# Side-chain swaps in a minibinder for psyllid ATP synthase subunit s

The target was a mitochondrial-like ATP synthase subunit s from Psyllidae, possibly a single domain of it: MLPAAFCNTVLQSHKTCHLLVKRTFINYVFNRVSDKRRKEVGPDRACAEWLMRNGAFIRWIGQSEFVSHYNLLPLDKKIEGTFYIEEVKADQNASIMYYGFRHFEGCNHINKLTLDNVKTIDDRAIKRLNYLQHTLKYLYIGDCKEVTAESLPYLTQLQKLKLLHLKNLNIKDYTLLEEKLPPDCKITIE

The starting design was a helical minibinder of 65 residues: QITLAEALADPKKKKEFKELSDEFFDRLDEESKKNDEKYGDPENMPNEEFSKIFEKKVKEFLKSQ

Computed backbone of the complex, before any changes:
Amino acid sequence: MLPAAFCNTVLQSHKTCHLLVKRTFINYVFNRVSDKRRKEVGPDRACAEWLMRNGAFIRWIGQSEFVSHYNLLPLDKKIEGTFYIEEVKADQNASIMYYGFRHFEGCNHINKLTLDNVKTIDDRAIKRLNYLQHTLKYLYIGDCKEVTAESLPYLTQLQKLKLLHLKNLNIKDYTLLEEKLPPDCKITIE
Amino acid sequence: QITLAEALADPKKKKEFKELSDEFFDRLDEESKKNDEKYGDPENMPNEEFSKIFEKKVKEFLKSQ
């Protein structure tokens, strides 16, 4: 959302180089972890804020629906209650990248993650999924062009997986997954 | 010599720019962990100062192309 609107403005400018530099910087800033915010509201609420400000969606434990808008999150630090992320989904509209994946540290209830054509996801982001290694049961990664065979060892660290679904990745040989993942993990390759 | 848009059209130069950017922000993240109160809130960090430092690194990168 925000990166796309900023990008349209940049394409109309004679100062395209300067604006591209500013866009790149802003993308990192929007992904950056705030340890102050994590202390204020806890890791799950801070992670939800990061995900949704970058175009991804979250579903809380106990809820059947994804949170539909950023402003529906419990943003005020004075809001009381238990908020634990259970499911995350991101598609081509998301701008989450490896730089922000430390937000997952301390999120102990995320069991399902969908990364569907997320253009900002690469092998470094997959490496940082290790923050979720103790809880992640269902992982889909599809059409993420910057994910390569370098990610396979990182995926093998996710020993709680029950379903690993990979689609249209730049990977030729998946045998490491069958060798290293638990036998009760279903691996679907498309 | 060349613009950033021109560099990003070349897969090799795009990769080099990505590595430069990642290195810069990885270092900034490490500094943030050490100086949590000063840099721990992205909305309160000295974005203008860091933006200028990043712009300088990008200019150096473009001159080397």
């Amino acid at each position: 959302m925000l990166p796309a609107a900023f990008c349209n403005t940049v394409l109309q400018s004679h100062k395209t180089c300067h604006l591209l530099v500013k866009r790149t910087f802003i993308n990192y800033v929007f992904n950056r972890v705030s340890d102050k915010r994590r202390k204020e509201v806890g890791p799950d609420r801070a992670c939800a804020e990061w995900l949704m400000r970058n175009g991804a969606f979250i579903r809380w434990i106990g809820q059947s629906e994804f949170v539909s808008h950023y402003n529906l999150l419990p943003l005020d630090k004075k809001i009381e209650g238990t908020f634990y992320i259970e499911e995350v989904k991101a598609d081509q509209n998301a701008s989450i990248m490896y730089y922000g994946f430390r937000h997952f540290e301390g999120c102990n209830h995320i069991n399902k993650l969908t990364l569907d054509n997320v253009k900002t996801i690469d092998d470094r982001a997959i490496k940082r999924l290790n923050y979720l290694q103790h809880t992640l049961k269902y992982l889909y990664i599809g059409d993420c062009k910057e994910v390569t065979a370098e990610s396979l060892p990182y995926l093998t660290q996710l020993q709680k997986l029950k379903l690993l679904h990979l689609k249209n990745l730049n990977i030729k040989d998946y045998t490491l997954l069958e060798e290293k993942l638990p036998p009760d993990c279903k691996i679907t390759i498309e | 010599q060349i613009t950033l848009a021109e560099a990003l059209a070349d897969p090799k130069k795009k990769k080099e720019f990505k590595e430069l950017s990642d290195e810069f922000f990885d270092r900034l993240d490490e500094e943030s962990k050490k100086n949590d109160e000063k840099y721990g809130d992205p909305e309160n960090m000295p974005n203008e100062e860091f933006s200028k430092i990043f712009e300088k690194k990008v200019k150096e990168f473009l001159k080397s192309q």

The site centered on a greasy stretch of target helix bearing Leu20, Val21, Phe25 and Tyr28. Around it lay the target's Tyr98 and Tyr99 and charged residues such as Arg32, Lys36 and Arg124. The binder met this surface mainly with helices 2, 3 and 4.

Every structure and binding effect here was computed, and none was measured. Each mutant was built from the running best, beginning with the starting design, and compared with it.

## Lys18 to Tyr, Ser21 to Val and Asp36 to Glu

Together, these swaps were expected to enhance affinity. In helix 2, Lys18 had formed a salt bridge with target Asp122, whereas Tyr only grazed target Arg124. Val21 lay against target Tyr28 as Ser had, offering the ring a greasier partner. In helix 3, Glu36 kept the salt bridge to target Lys39 without Asp's closeness to the like-charged target Asp35. Either of the last two changes could have helped, but neither was tested alone. This mutant became the running best.

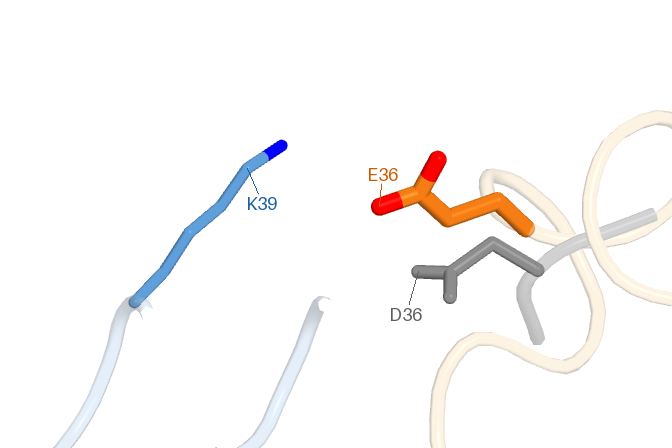
Asp36 to Glu near target Lys39, with the old binder laid onto the new pose, the old side chain in gray, the new one in orange and target residues in blue. These views use one predicted model apiece and draw its polar contacts as dashes; a bond that most other predictions lack is treated as absent in the text.

## Ser51 to Asn

This helix 4 swap was expected to reduce affinity. Ser51 had rested against target Phe25, but the mutant could not be placed reliably, so no new contacts explained the loss. The binder kept Ser.

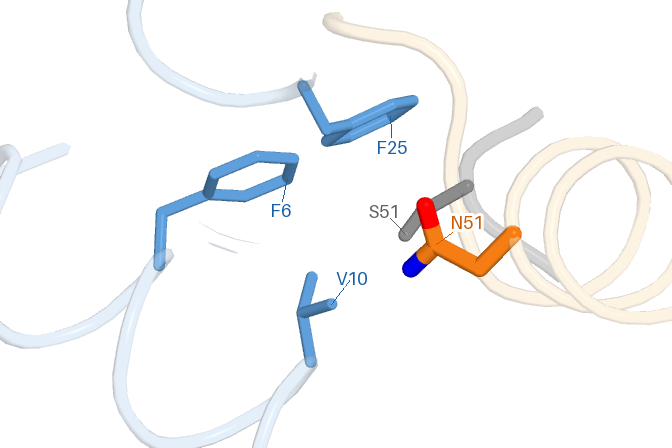
Ser51 to Asn, with target Phe6, Val10 and Phe25.

## Ser32 to Phe and Met45 to Phe

Enhanced affinity was expected from this pair. Ser32, in helix 2, had only brushed target Arg32, while Phe settled against it. In the loop before helix 4, Met45 had lacked a lasting partner, and Phe just reached the same arginine. Aromatic rings pair well with arginine's flat, charged tip, which may have contributed. The binder also shifted, bringing its Leu28 against target Phe25 and losing a salt bridge between its Lys14 and target Glu146. Both swaps were carried forward.

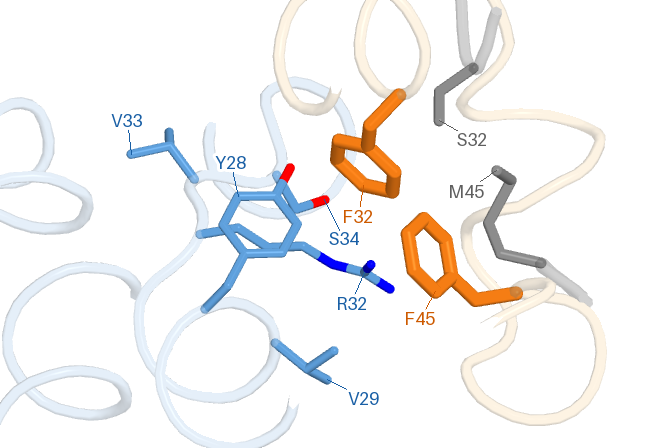
Ser32 to Phe and Met45 to Phe, with target Tyr28, Val29, Arg32, Val33 and Ser34.

## Phe24 to Tyr and Lys33 to Glu

These helix 2 swaps were expected to reduce affinity sharply. Phe24 had touched target Phe25, and Lys33 had sat near the like-charged target Arg102. Reversing that charge looked favorable on paper, yet the mutant had no dependable binding position, and this pairing could not show which swap was responsible. Neither was kept.

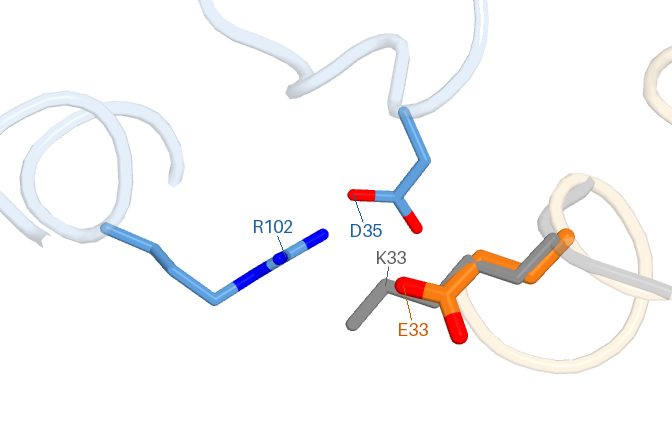
Lys33 to Glu near target Asp35 and Arg102, with the mutant laid onto the earlier pose.

## Glu36 to Gln

A large reduction in affinity was expected here. In the running best, Glu36 hydrogen-bonded to target Ser34 and the backbone of target Asp35, and leaned on target Lys36. Gln has nearly the same shape but no charge, and it left the binder's placement uncertain. The carboxylate's bonds and its attraction to the lysine perhaps outweighed any repulsion from Asp35. Glu stayed.

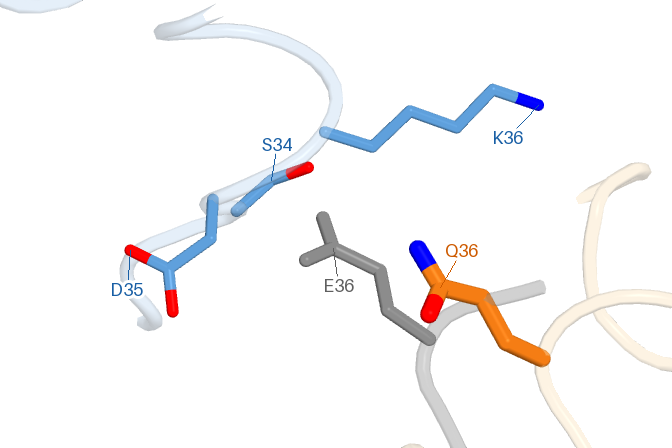
Glu36 to Gln, with target Ser34, Asp35 and Lys36.

## Ser51 to Asn, with Phe32 and Phe45 present

On this background, the swap was expected to enhance affinity greatly. Ser had touched target Phe25, and the longer Asn reached target Lys22 as well. The binder shifted again, setting its Tyr18 against target Arg124 and its Val21 against target Tyr28, although its Asp22 lost a salt bridge to Arg124.

Only the phenylalanines at 32 and 45 distinguished this mutant from the earlier Asn51 one, so they may have set up an arrangement that Asn could exploit. This became the running best.

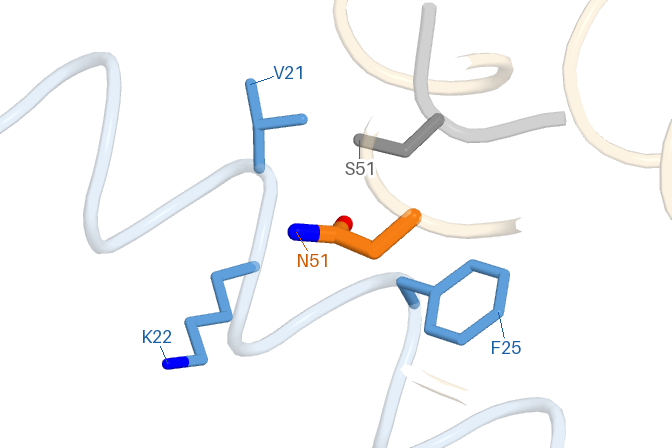
Ser51 to Asn, with target Val21, Lys22 and Phe25.

## Asp22 to Met

This swap was expected to reduce affinity severely. From helix 2, Asp22 had hydrogen-bonded to target Tyr28 and Tyr98. Met is a poor partner for tyrosine hydroxyls, and losing those bonds probably explained why no convincing complex emerged. Asp was retained.

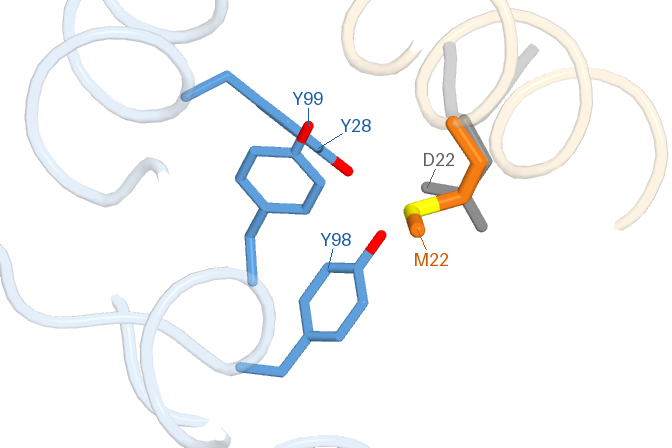
Asp22 to Met near target Tyr28, Tyr98 and Tyr99, with the mutant laid onto the earlier pose.

## Phe54 to Met

Affinity was expected to fall steeply with this helix 4 swap. Phe54 had nestled among target Val21, Thr24 and Phe25, whereas the mutant could not be positioned with confidence. Met is also hydrophobic, so the patch seemed to need the breadth and rigidity of a ring. Phe remained.

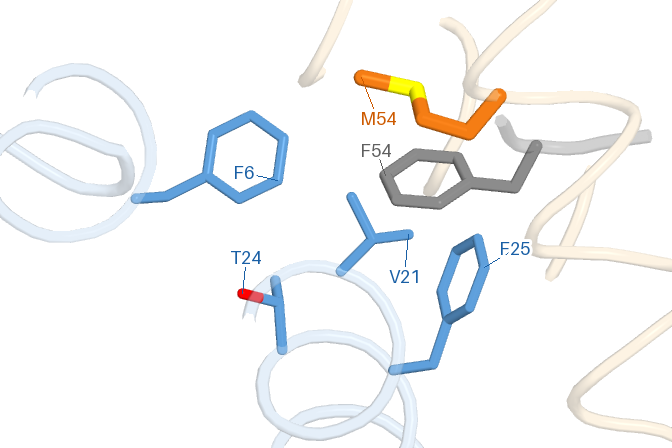
Phe54 to Met, with target Phe6, Val21, Thr24 and Phe25.

## Phe32 to Trp, Glu36 to Trp and Gly40 to Gln

The three swaps were expected to reduce affinity greatly. Phe32 had covered target Val29 and Arg32. Glu36 by now formed a salt bridge with that arginine alongside its bond to target Ser34, and Gly40, in helix 3, skimmed target Arg53. No trustworthy placement survived. Crowding or the lost Glu36 charge could have been responsible, and all three were dropped.

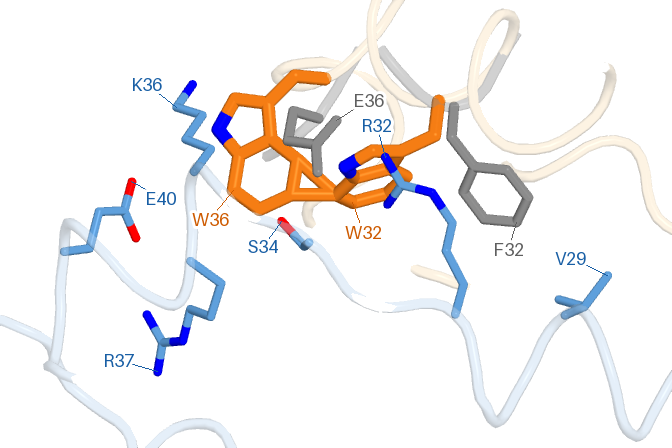
Glu36 to Trp and Phe32 to Trp near target Val29, Arg32, Ser34, Lys36, Arg37 and Glu40, with the mutant laid onto the earlier pose.

## Leu4 to Gln, Glu37 to Ile and Pro42 to Lys

This combination was expected to reduce affinity markedly. Leu4, in helix 1, had met target Leu20, and Glu37, in helix 3, had paired with target Lys36. The loop residue Pro42 had fitted against target Val29, Phe30 and Arg53. Each swap put a plausible mismatch in place of a suitable partner, but with the mutant's position unresolved, none could be singled out. The running best stood.

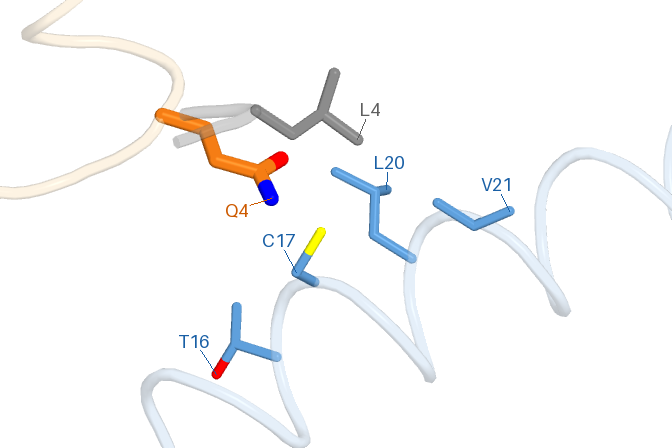
Leu4 to Gln near target Thr16, Cys17, Leu20 and Val21, with the mutant laid onto the earlier pose.

## Glu37 to Asp

Shortening this side chain was expected to enhance affinity. Asp preserved the salt bridge with target Lys36 but came near the like-charged target Glu40. A shorter acid has less flexibility to give up on binding, though the contacts themselves did not account for the gain. Asp37 joined the running best.

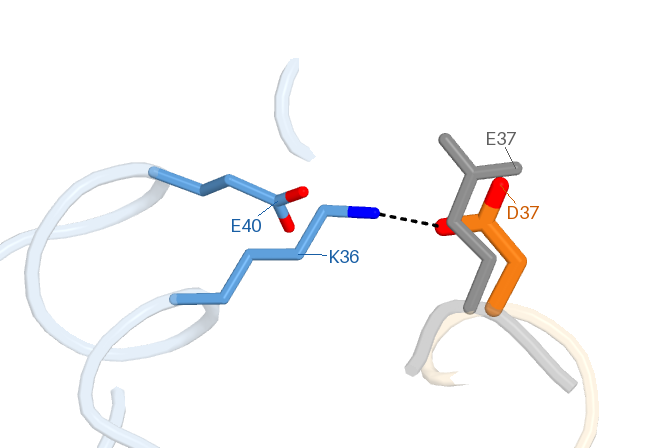
Glu37 to Asp, with target Lys36 and Glu40.

## Tyr18 to Phe, Asp26 to Glu and Phe32 to Tyr

These helix 2 swaps were expected to reduce affinity substantially. Tyr18 had lain along target Arg124, Asp26 had lightly touched target Tyr99, and Phe32 had met target Val29 and Arg32. Each change was chemically modest, yet together they left no credible binding arrangement. The cause remained unclear, and none was kept.

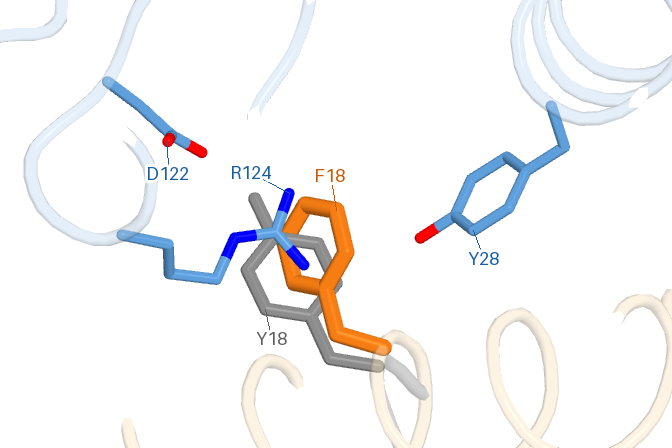
Tyr18 to Phe near target Tyr28, Asp122 and Arg124, with the mutant laid onto the earlier pose.

## Phe24 to Tyr

Alone, this swap was expected to reduce affinity sharply. Tyr still touched target Phe25, just as Phe had, so the contacts offered little explanation. The added hydroxyl may have been costly in greasy surroundings. It might also have accounted for the earlier loss alongside Lys33 to Glu. Phe stayed.

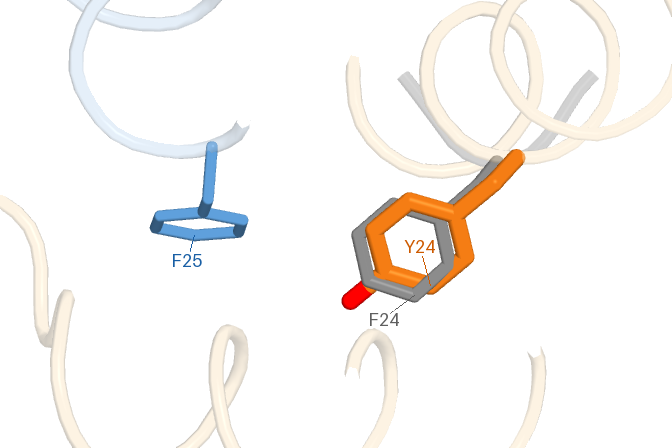
Phe24 to Tyr, with target Phe25.

## Phe24 to Tyr and Lys59 to Leu

For this pair, the expectation was a large reduction in affinity. Phe24 had bordered target Phe25, while Lys59, in helix 4, had no persistent target partner. The mutant's placement was unreliable. Since Tyr24 alone had fared badly, little could be learned about Leu59 except that it brought no rescue. Both were discarded.

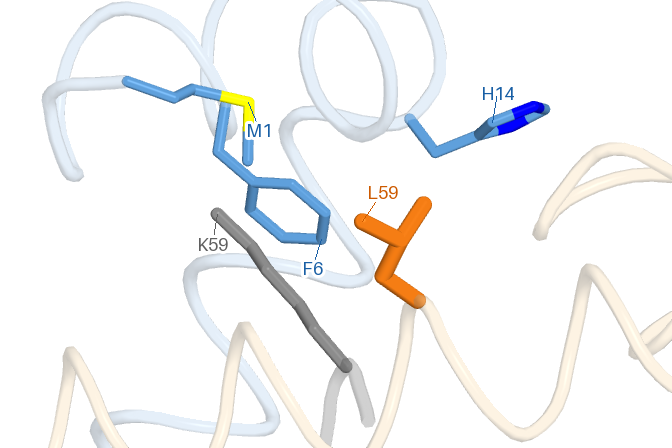
Lys59 to Leu, with target Met1, Phe6 and His14.

## Phe32 to Ser and Asn47 to Phe

These swaps were expected to reduce affinity greatly. Ser32 traded the ring's contact with target Val29 and Arg32 for a hydrogen bond to the arginine. In helix 4, Phe47 met target Phe25 and Ile26 as Asn had. The binder shifted, and its Glu36 lost its links to target Arg32 and Ser34. That suggested Phe32 helped hold this region in place, although the bulkier Phe47 could also have caused the move. Neither was adopted.

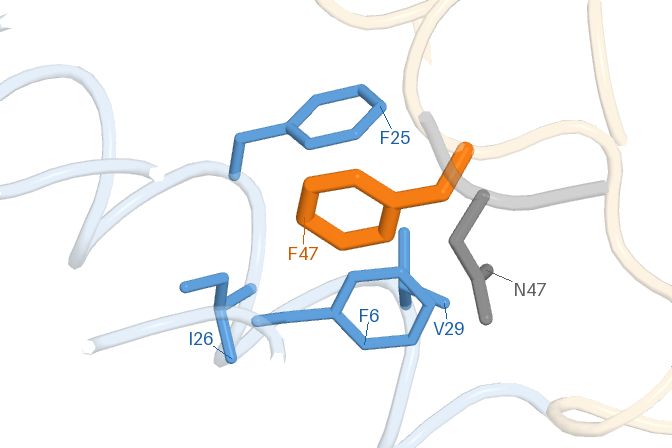
Asn47 to Phe, with target Phe6, Phe25, Ile26 and Val29.

## Ala7 to Val

This helix 1 swap was expected to leave affinity about the same. Neither side chain made lasting contact with the target, which fitted the neutral result. The running best kept Ala.

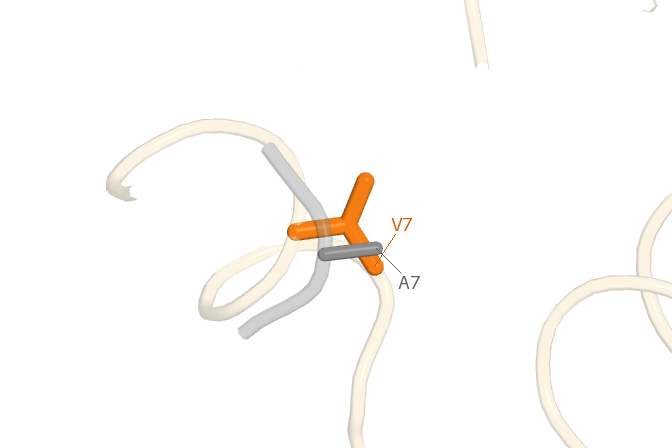
Ala7 to Val, with no target residue close enough to be drawn.

## The resulting design

The best design overall was the Glu37 to Asp mutant, which also carried Tyr18, Val21, Phe32, Glu36, Phe45 and Asn51. Its interface was modelled with confidence, and it was expected to have much higher affinity than the starting design.

Its sequence was: QITLAEALADPKKKKEFYELVDEFFDRLDEEFKKNEDKYGDPENFPNEEFNKIFEKKVKEFLKSQ

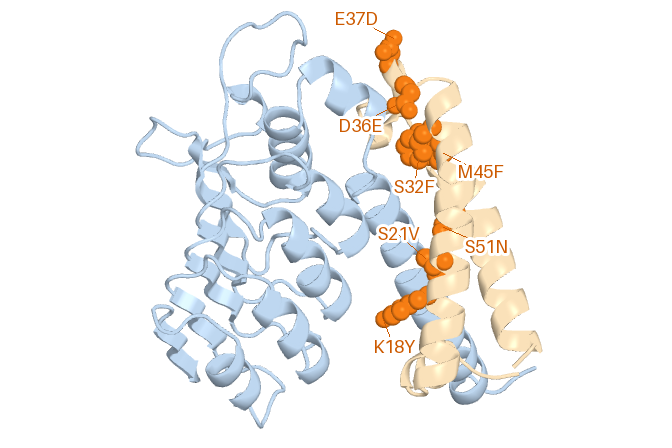
The final complex, with the target in pale blue, the binder in pale orange and side chains that differ from the start as orange spheres.

## What this target wants from a binder

The predictions favored a hydrophobic core around target Phe25, supplied by the binder's Phe24, Phe25, Leu28, Phe50 and Phe54. They also favored keeping the binder's Asp22 as a hydrogen-bond partner for target Tyr28 and Tyr98. Near target Arg32, Ser34 and Lys36, they preferred acids, with Glu at binder position 36 and Asp at 37.

Phe32 against target Val29 and Arg32 also looked useful, as did Tyr18 and Val21, though all were introduced in company with other swaps. Asn51, beside target Lys22 and Phe25, was favored only once Phe32 and Phe45 were present.

The clearest things to avoid, according to the predictions, were a hydroxyl on the ring at 24, Met in place of the ring at 54, and loss of the carboxylate at 22 or 36.